The target is an endonuclease domain-containing protein from Pasteurellaceae.

Target sequence: MRKKESPRLKKFAKKLRNEMTQEEYLLWQEIRRRQINGVRFLRQKVIGNYIVDFVSLEKKLIIELDGSQHSEQIEYDNKRTSFLKQQGFQVVRFWNSEVVYEMDMVLEILWNLTTTEE

Starting nanobody binder, numbered sequentially along its chain: QLQLVESGGGLVQAGGSLRLSCTASGSGIIMGWFRQGPGKEREFVASIGVRSGYTYYVDSVKGRFTISRDNAKNTLYLQMNSLKSEDTAVYYCAALTLVDGSPFFHWGKGTRVTVSS

Predicted starting complex, target first:
Amino acid sequence: MRKKESPRLKKFAKKLRNEMTQEEYLLWQEIRRRQINGVRFLRQKVIGNYIVDFVSLEKKLIIELDGSQHSEQIEYDNKRTSFLKQQGFQVVRFWNSEVVYEMDMVLEILWNLTTTEE
Amino acid sequence: QLQLVESGGGLVQAGGSLRLSCTASGSGIIMGWFRQGPGKEREFVASIGVRSGYTYYVDSVKGRFTISRDNAKNTLYLQMNSLKSEDTAVYYCAALTLVDGSPFFHWGKGTRVTVSS
Repeated sequence: MRKKESPRLKKFAKKLRNEMTQEEYLLWQEIRRRQINGVRFLRQKVIGNYIVDFVSLEKKLIIELDGSQHSEQIEYDNKRTSFLKQQGFQVVRFWNSEVVYEMDMVLEILWNLTTTEE
Repeated sequence: QLQLVESGGGLVQAGGSLRLSCTASGSGIIMGWFRQGPGKEREFVASIGVRSGYTYYVDSVKGRFTISRDNAKNTLYLQMNSLKSEDTAVYYCAALTLVDGSPFFHWGKGTRVTVSS
């Protein structure tokens, strides 16, 4: 992947925006339309050379759903996380099972992370 | 390490009441109570969002149990009313934090509640 946004990467991001997993769909229904602290989330946004599951640019918060079981992806995931943190984003990760079976926990965490008070 | 110490367990007759307490060395994002009955897996009972104040209960305790928190004392409570024999369990205080961006539960050692008929 190139380090700069390219027309090919933007084209792929648009395609992925039309294809959500069940878990992504479930979470999106709860966070869309500013339902969590009035915060706008975007889905499958391109940041640098990476596509993130959900992001609030205002809060610099990235939400990642773990649907990958590929251990050979560990170094790629580490580089991705390091880049996103260098751009000032906080990354929170949920298992797909947490989204399906523990949605109340997920939403409470997101509410906490989007609250403006310390 | 976040430390959690439960108290208030004991023997009580069915229909009776107990109040459990949990003193915490720090605060989580969510604090709550779980329980483990004989030969059973640990199960969720109730939780409270530390900043939001929102509470959640398993269906079997709704209307009988009340979770609350004293922020100044950093103490979590579980008021248990109309106790039933199936409420017999070791009750664990829990706090949820983020470790490297992922939810992580911290657990107390538990306090035993026995409900006799």

Every structure and binding effect described here was computed rather than measured.

The first variant changed binder Ile30 to Tyr and Tyr56 to Asn. Ile30 had rested against target Met105 and Glu108, and Tyr56 against target Asp104. There was reason to expect that the pair made binding weaker. The variant could not be placed reliably on the target, so neither substitution could be singled out, and the starting design remained the running best.

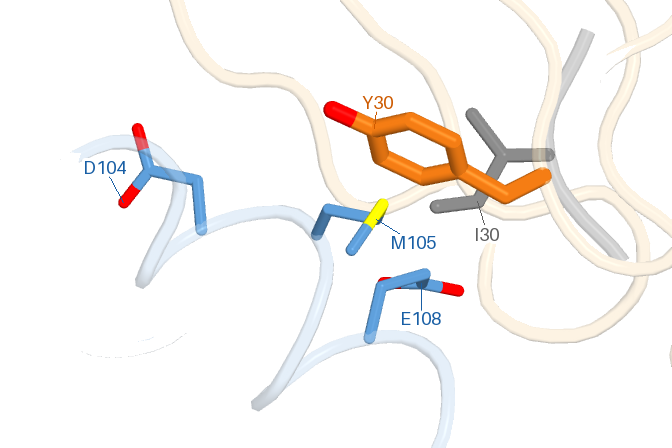
Binder Ile30 to Tyr, with the old side chain in gray, the new one in orange, and target Asp104, Met105 and Glu108 in blue. Each close-up shows one of several predicted models, with close polar atoms joined by dashes; only those that persist from model to model count as bonds in the text.

Binder Ser102 to Arg replaced a small residue that only grazed target Arg93. Following the substitution, the complex showed improved predicted binding, and the variant became the running best. Arg102 lay against target Asp66, Arg93 and Trp95 and formed a salt bridge with Asp66, while contacts shifted around binder positions 30 and 50 to 52. The added packing and polar contact probably outweighed the nearby like charge of Arg93.

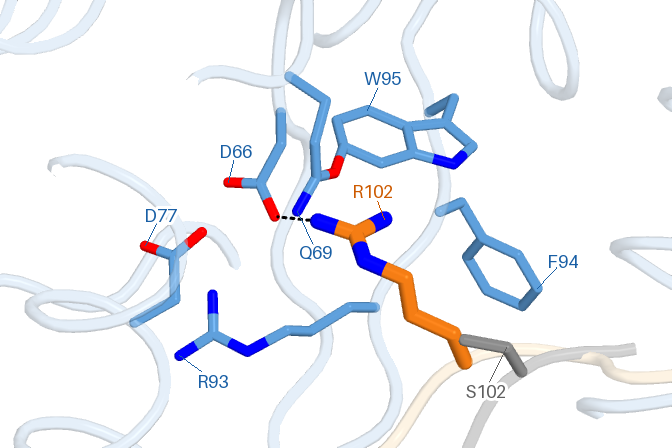
Binder Ser102 to Arg, with target Asp66, Arg93, Trp95 and their neighbours.

The next variant combined binder Ile29 to Gly with Ser52 to Glu. Both old residues had met target Asn112, the isoleucine by packing and the serine by hydrogen bonding. Binding was expected to fall sharply relative to the running best. No dependable model of the complex emerged. Glycine may have cost packing and loosened the loop, or glutamate may have been repelled by target Glu108.

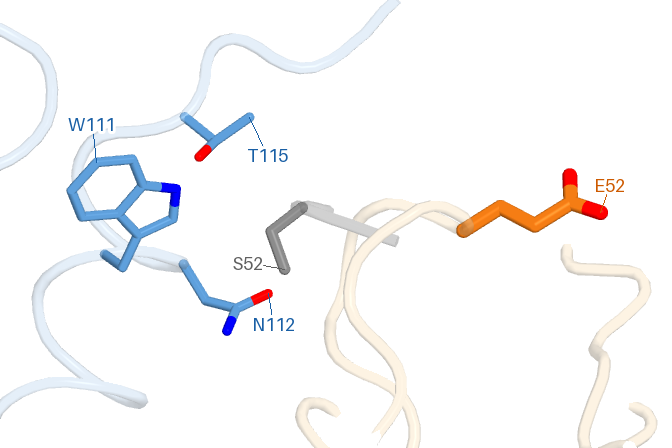
Binder Ser52 to Glu, overlaid on the earlier design's pose, with target Trp111, Asn112 and Thr115.

Binder Ile30 to Arg altered a residue that now touched target Glu108 and Ile109. There was reason to expect much weaker binding. The binder's position became uncertain, leaving no new contacts to interpret. Although a glutamate lay close by, a long, charged side chain was probably a poor replacement for compact hydrophobic packing against the target helix.

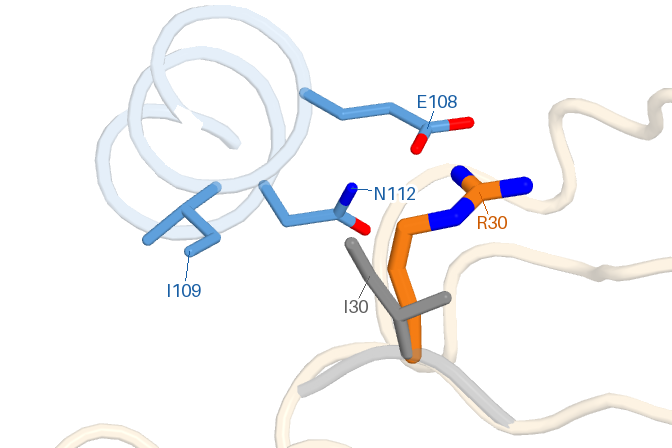
Binder Ile30 to Arg, overlaid on the earlier design's pose, with target Glu108, Ile109 and Asn112.

Binder Arg51 was then changed to Thr. The arginine had touched target Thr115, formed a salt bridge with target Glu117 and hydrogen-bonded through its backbone to target Asn112. The complex showed essentially unchanged predicted binding, and Arg51 was kept. Threonine retained the Thr115 contact and added hydrogen bonding to Asn112, suggesting that the salt bridge was either dispensable or compensated for.

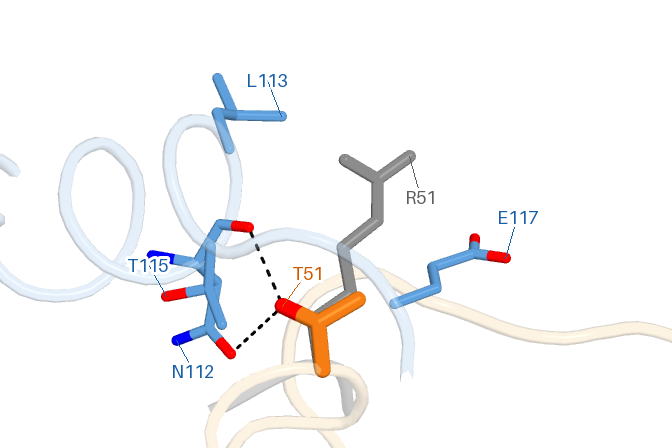
Binder Arg51 to Thr, with target Asn112, Leu113, Thr115 and Glu117.

Another variant paired binder Ser47 to Thr with Arg102 to Glu. Ser47 had scarcely reached target Glu108, whereas Arg102 had engaged target Asp66, Arg93 and Trp95. Binding was expected to decrease greatly relative to the running best. The prediction gave no trustworthy arrangement of the two proteins. Repulsion between the new glutamate and Asp66 was a plausible cause, though a contribution from Thr47 could not be excluded.

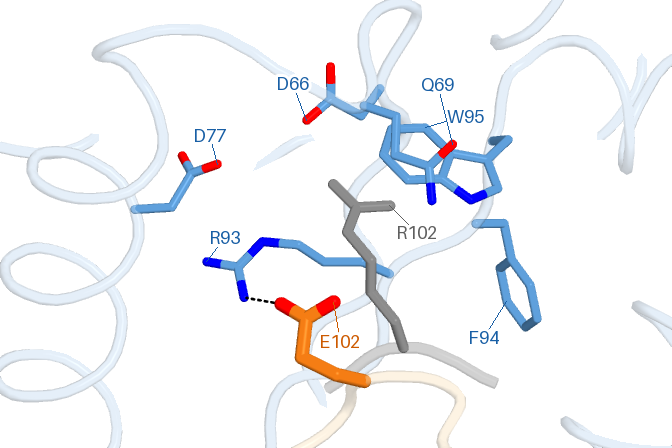
Binder Arg102 to Glu, with target residues including Asp66, Arg93 and Trp95.

Binder Tyr54 to Arg replaced an aromatic ring that had leaned on target Trp111. There was reason to expect that this made binding much stronger, and the variant became the running best. Arg54 preserved the Trp111 contact and added a salt bridge to target Glu108, which also gained a hydrogen bond from binder Tyr56. Arginine probably suited the site because its long chain could lie against the tryptophan while its charged tip reached the acid.

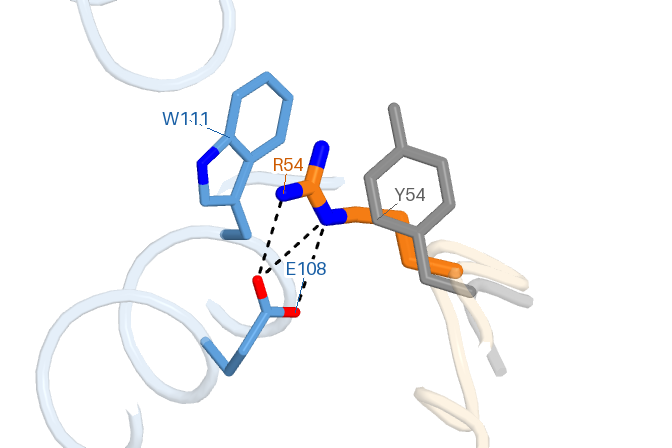
Binder Tyr54 to Arg, with target Glu108 and Trp111.

Binder Tyr56 to Asn was next combined with Phe105 to Trp. Tyr56 had packed against and hydrogen-bonded to target Glu108, and Phe105 had touched target Met105. Following these substitutions, the complex showed improved predicted binding, and both were carried forward. Yet binder Asn56 only brushed target Asp104, and binder Trp105 hardly reached target Met105. Elsewhere, binder Ile30 and Ser52 regained contacts with target Met105 and Glu108, respectively, while other contacts were lost. These changes did not clearly explain the gain, and neither substitution could be credited alone.

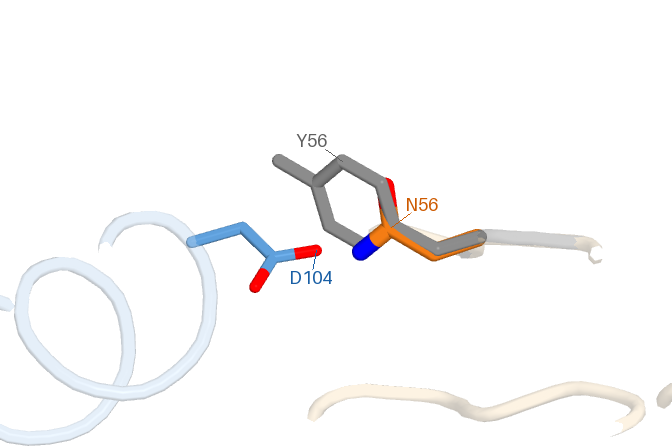
Binder Tyr56 to Asn near target Asp104, with the old binder overlaid on the new pose.

Binder Arg102 to Tyr exchanged the residue that bridged to target Asp66 and lay against target Arg93 and Trp95. Binding was expected to stay level with the running best, which kept its arginine. Tyrosine packed against all three residues and hydrogen-bonded to target Asp66 and Gln69. A large side chain with a hydrogen-bond donor thus seemed sufficient, even without a positive charge.

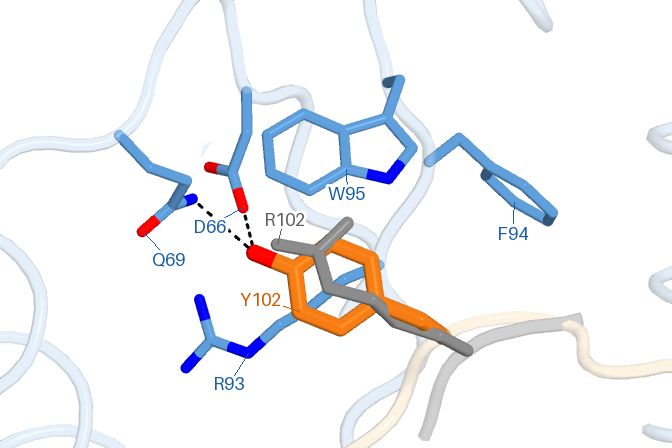
Binder Arg102 to Tyr, with target Asp66, Gln69, Arg93, Phe94 and Trp95.

Binder Asn56 to Gly removed a side chain that made only glancing contact with target Asp104. There was reason to expect binding to be neither stronger nor weaker, and the running best stood. Glycine made no persistent contact with the target, which suggested that the asparagine side chain had contributed little.

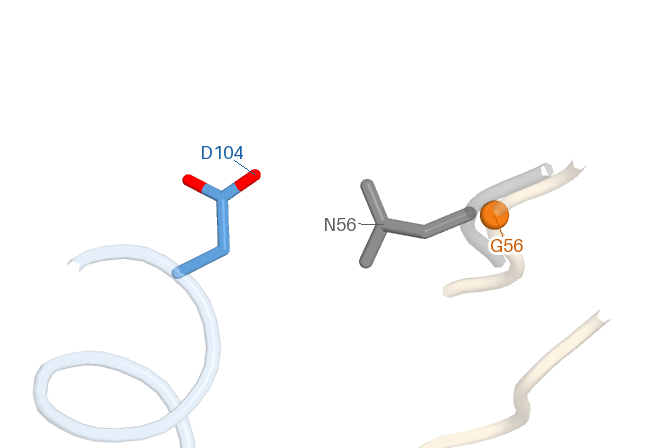
Binder Asn56 to Gly, with target Asp104.

The next variant changed binder Arg54 to His and Leu98 to Tyr. Arg54 had supplied a salt bridge to target Glu108, and Leu98 had nestled among target Val92, Ile109 and Leu113. The complex showed severely impaired predicted binding. Its geometry could not be settled with confidence. Histidine, shorter and mostly uncharged, may have forfeited the salt bridge, and tyrosine may have crowded the hydrophobic patch, but their effects were not separated.

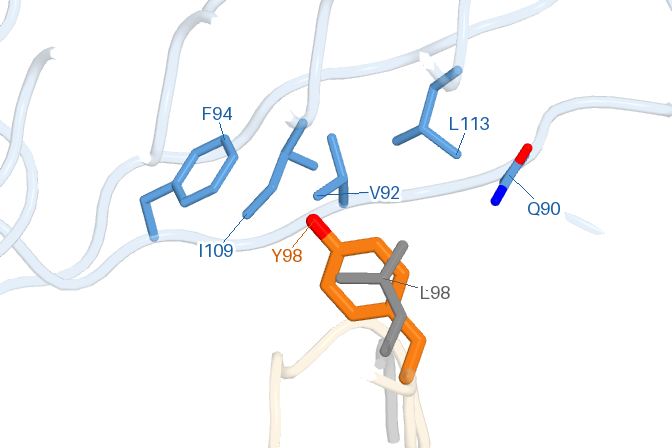
Binder Leu98 to Tyr, with target Gln90, Val92, Phe94, Ile109 and Leu113.

Binder Asn56 to Arg placed a positive charge where asparagine had just reached target Asp104. Binding was expected to remain about level with the running best, and the substitution was not adopted. Arg56 did pack against Asp104 and form a salt bridge with it. The cost of desolvating and ordering a flexible side chain may have cancelled the benefit.

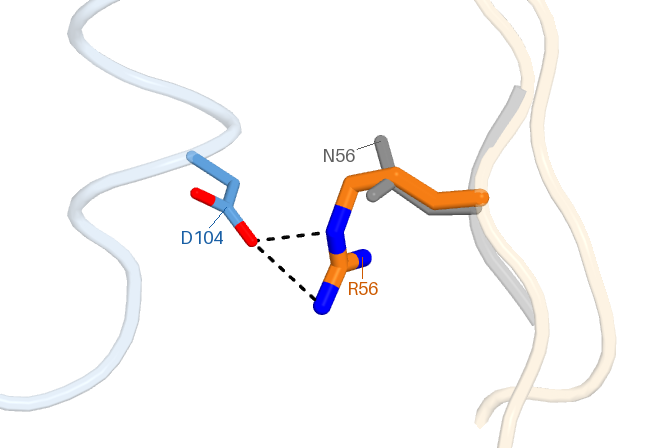
Binder Asn56 to Arg, with target Asp104.

Binder Leu98 to Gln introduced an amide where leucine had contacted target Val92, Ile109 and Leu113. There was reason to expect that this made binding weaker. Glutamine gave up those contacts and instead hydrogen-bonded to target Gln90 and the backbone of target Val91. The new polar bonds apparently did not repay the loss of hydrophobic packing.

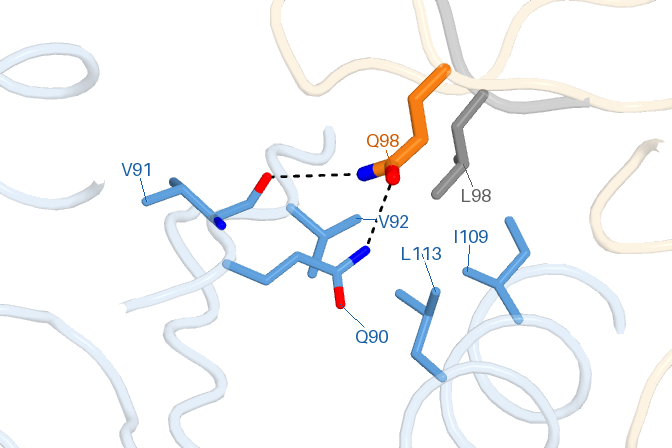
Binder Leu98 to Gln, with target Gln90, Val91, Val92, Ile109 and Leu113.

Binder Ile30 to Val was paired with Ser52 to Arg. Ile30 had lain against target Met105 and Glu108, while Ser52 had hydrogen-bonded to Glu108 and touched target Trp111. Following the two substitutions, predicted binding was greatly impaired. Val30 no longer reached Met105. Arg52 kept the Trp111 contact and formed a salt bridge with Glu108, but binder Arg54 lost its own. Competition between the arginines, reduced packing by valine, or both could have been responsible.

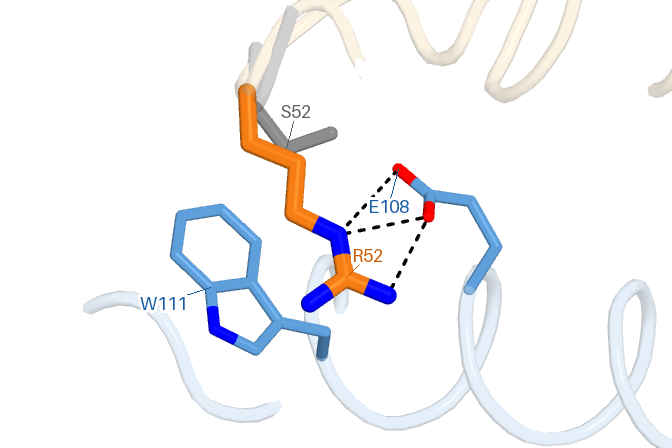
Binder Ser52 to Arg, with target Glu108 and Trp111.

Binder Ile30 to Trp enlarged the side chain facing target Met105 and Glu108. Binding was expected to drop far below that of the running best. Tryptophan touched only Glu108, binder Ser52 lost its hydrogen bond to that residue, and contacts around target Asn112 rearranged. The bulky ring probably kept the neighbouring binder loops from seating well on the helix.

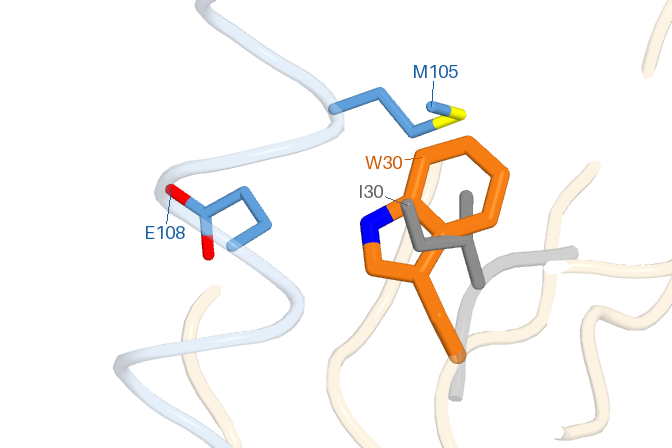
Binder Ile30 to Trp, with target Met105 and Glu108.

Binder Ile30 to Thr put a smaller, polar residue at the same contact with target Met105 and Glu108. There was reason to expect weaker binding. Threonine only skimmed target Glu108 and Asn112, and binder Ser52 lost its contacts with target Glu108 and Trp111. Since threonine branches as isoleucine does, the loss suggested that size and hydrophobicity mattered here.

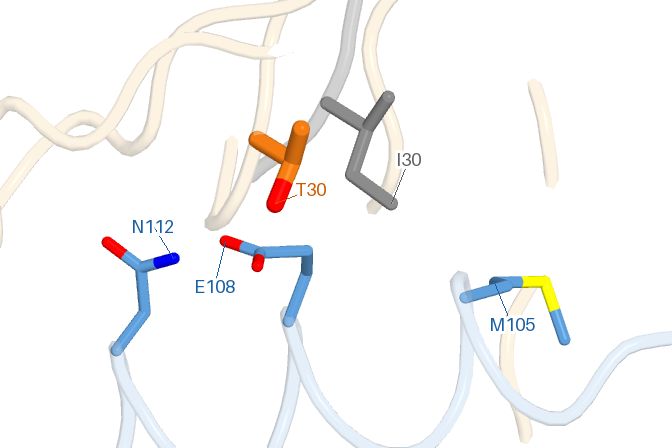
Binder Ile30 to Thr, with target Met105, Glu108 and Asn112.

Binder Asn56 to Tyr was combined with Val99 to Glu. Asn56 had lightly touched target Asp104, and Val99 had no lasting contact with the target. The complex showed about the same predicted binding, so the running best was retained. Tyr56 rested on Asp104, while Glu99 found no steady partner. Both positions appeared tolerant, although opposing effects could have cancelled.

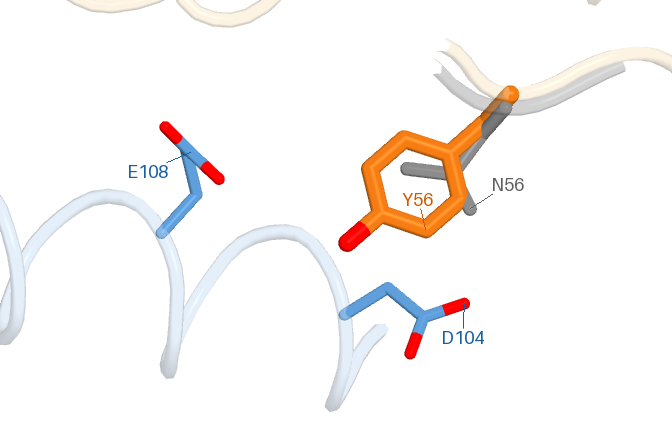
Binder Asn56 to Tyr, with target Asp104 and Glu108.

The best design overall carried Tyr54 to Arg, Tyr56 to Asn, Ser102 to Arg and Phe105 to Trp. Its interface was modelled with confidence, and its predicted binding was far better than that of the starting design.

Final sequence: QLQLVESGGGLVQAGGSLRLSCTASGSGIIMGWFRQGPGKEREFVASIGVRSGRTNYVDSVKGRFTISRDNAKNTLYLQMNSLKSEDTAVYYCAALTLVDGRPFWHWGKGTRVTVSS

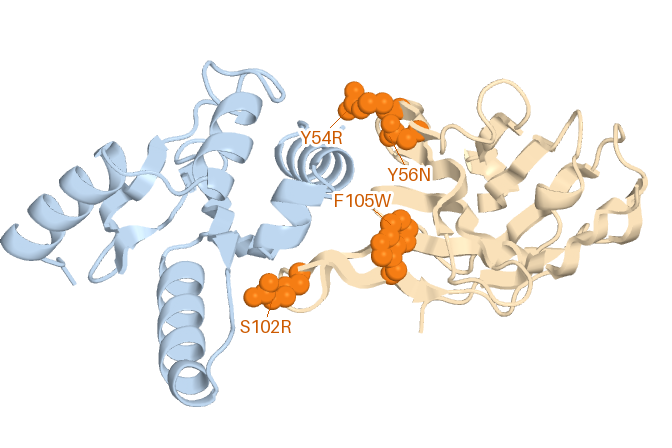
The whole final complex, with the target in pale blue, the binder in pale orange and the side chains that differ from the start as orange spheres.

Taken together, the predictions favored a binder that covered the hydrophobic face of the target helix and the adjoining strand with compact nonpolar side chains. Binder Leu98 met target Val92, Ile109 and Leu113, and binder Ile30 met target Met105 and Glu108. Binder Ile29, Leu96 and Pro103 extended this surface, and binder Gly101 paired its backbone with that of target Arg93, although none of these four was varied alone.

Around that core, the predictions favored arginine at binder position 54, facing target Glu108, with the small serine retained at binder position 52. At binder position 102 they favored a large hydrogen-bond donor, arginine or tyrosine, able to reach target Asp66 and lie against target Trp95. Binder position 51 accepted threonine, and position 56 accepted very different side chains.

The predictions disfavored bulky, charged or polar replacements for binder Ile30 and a polar replacement for Leu98. On the less certain evidence of paired substitutions, they also argued against glycine at binder position 29, long charged residues at 52, histidine at 54, tyrosine at 98 and an acid at 102. An added salt bridge was not enough in itself to improve predicted binding, and the favored ones came with packing that was preserved or extended.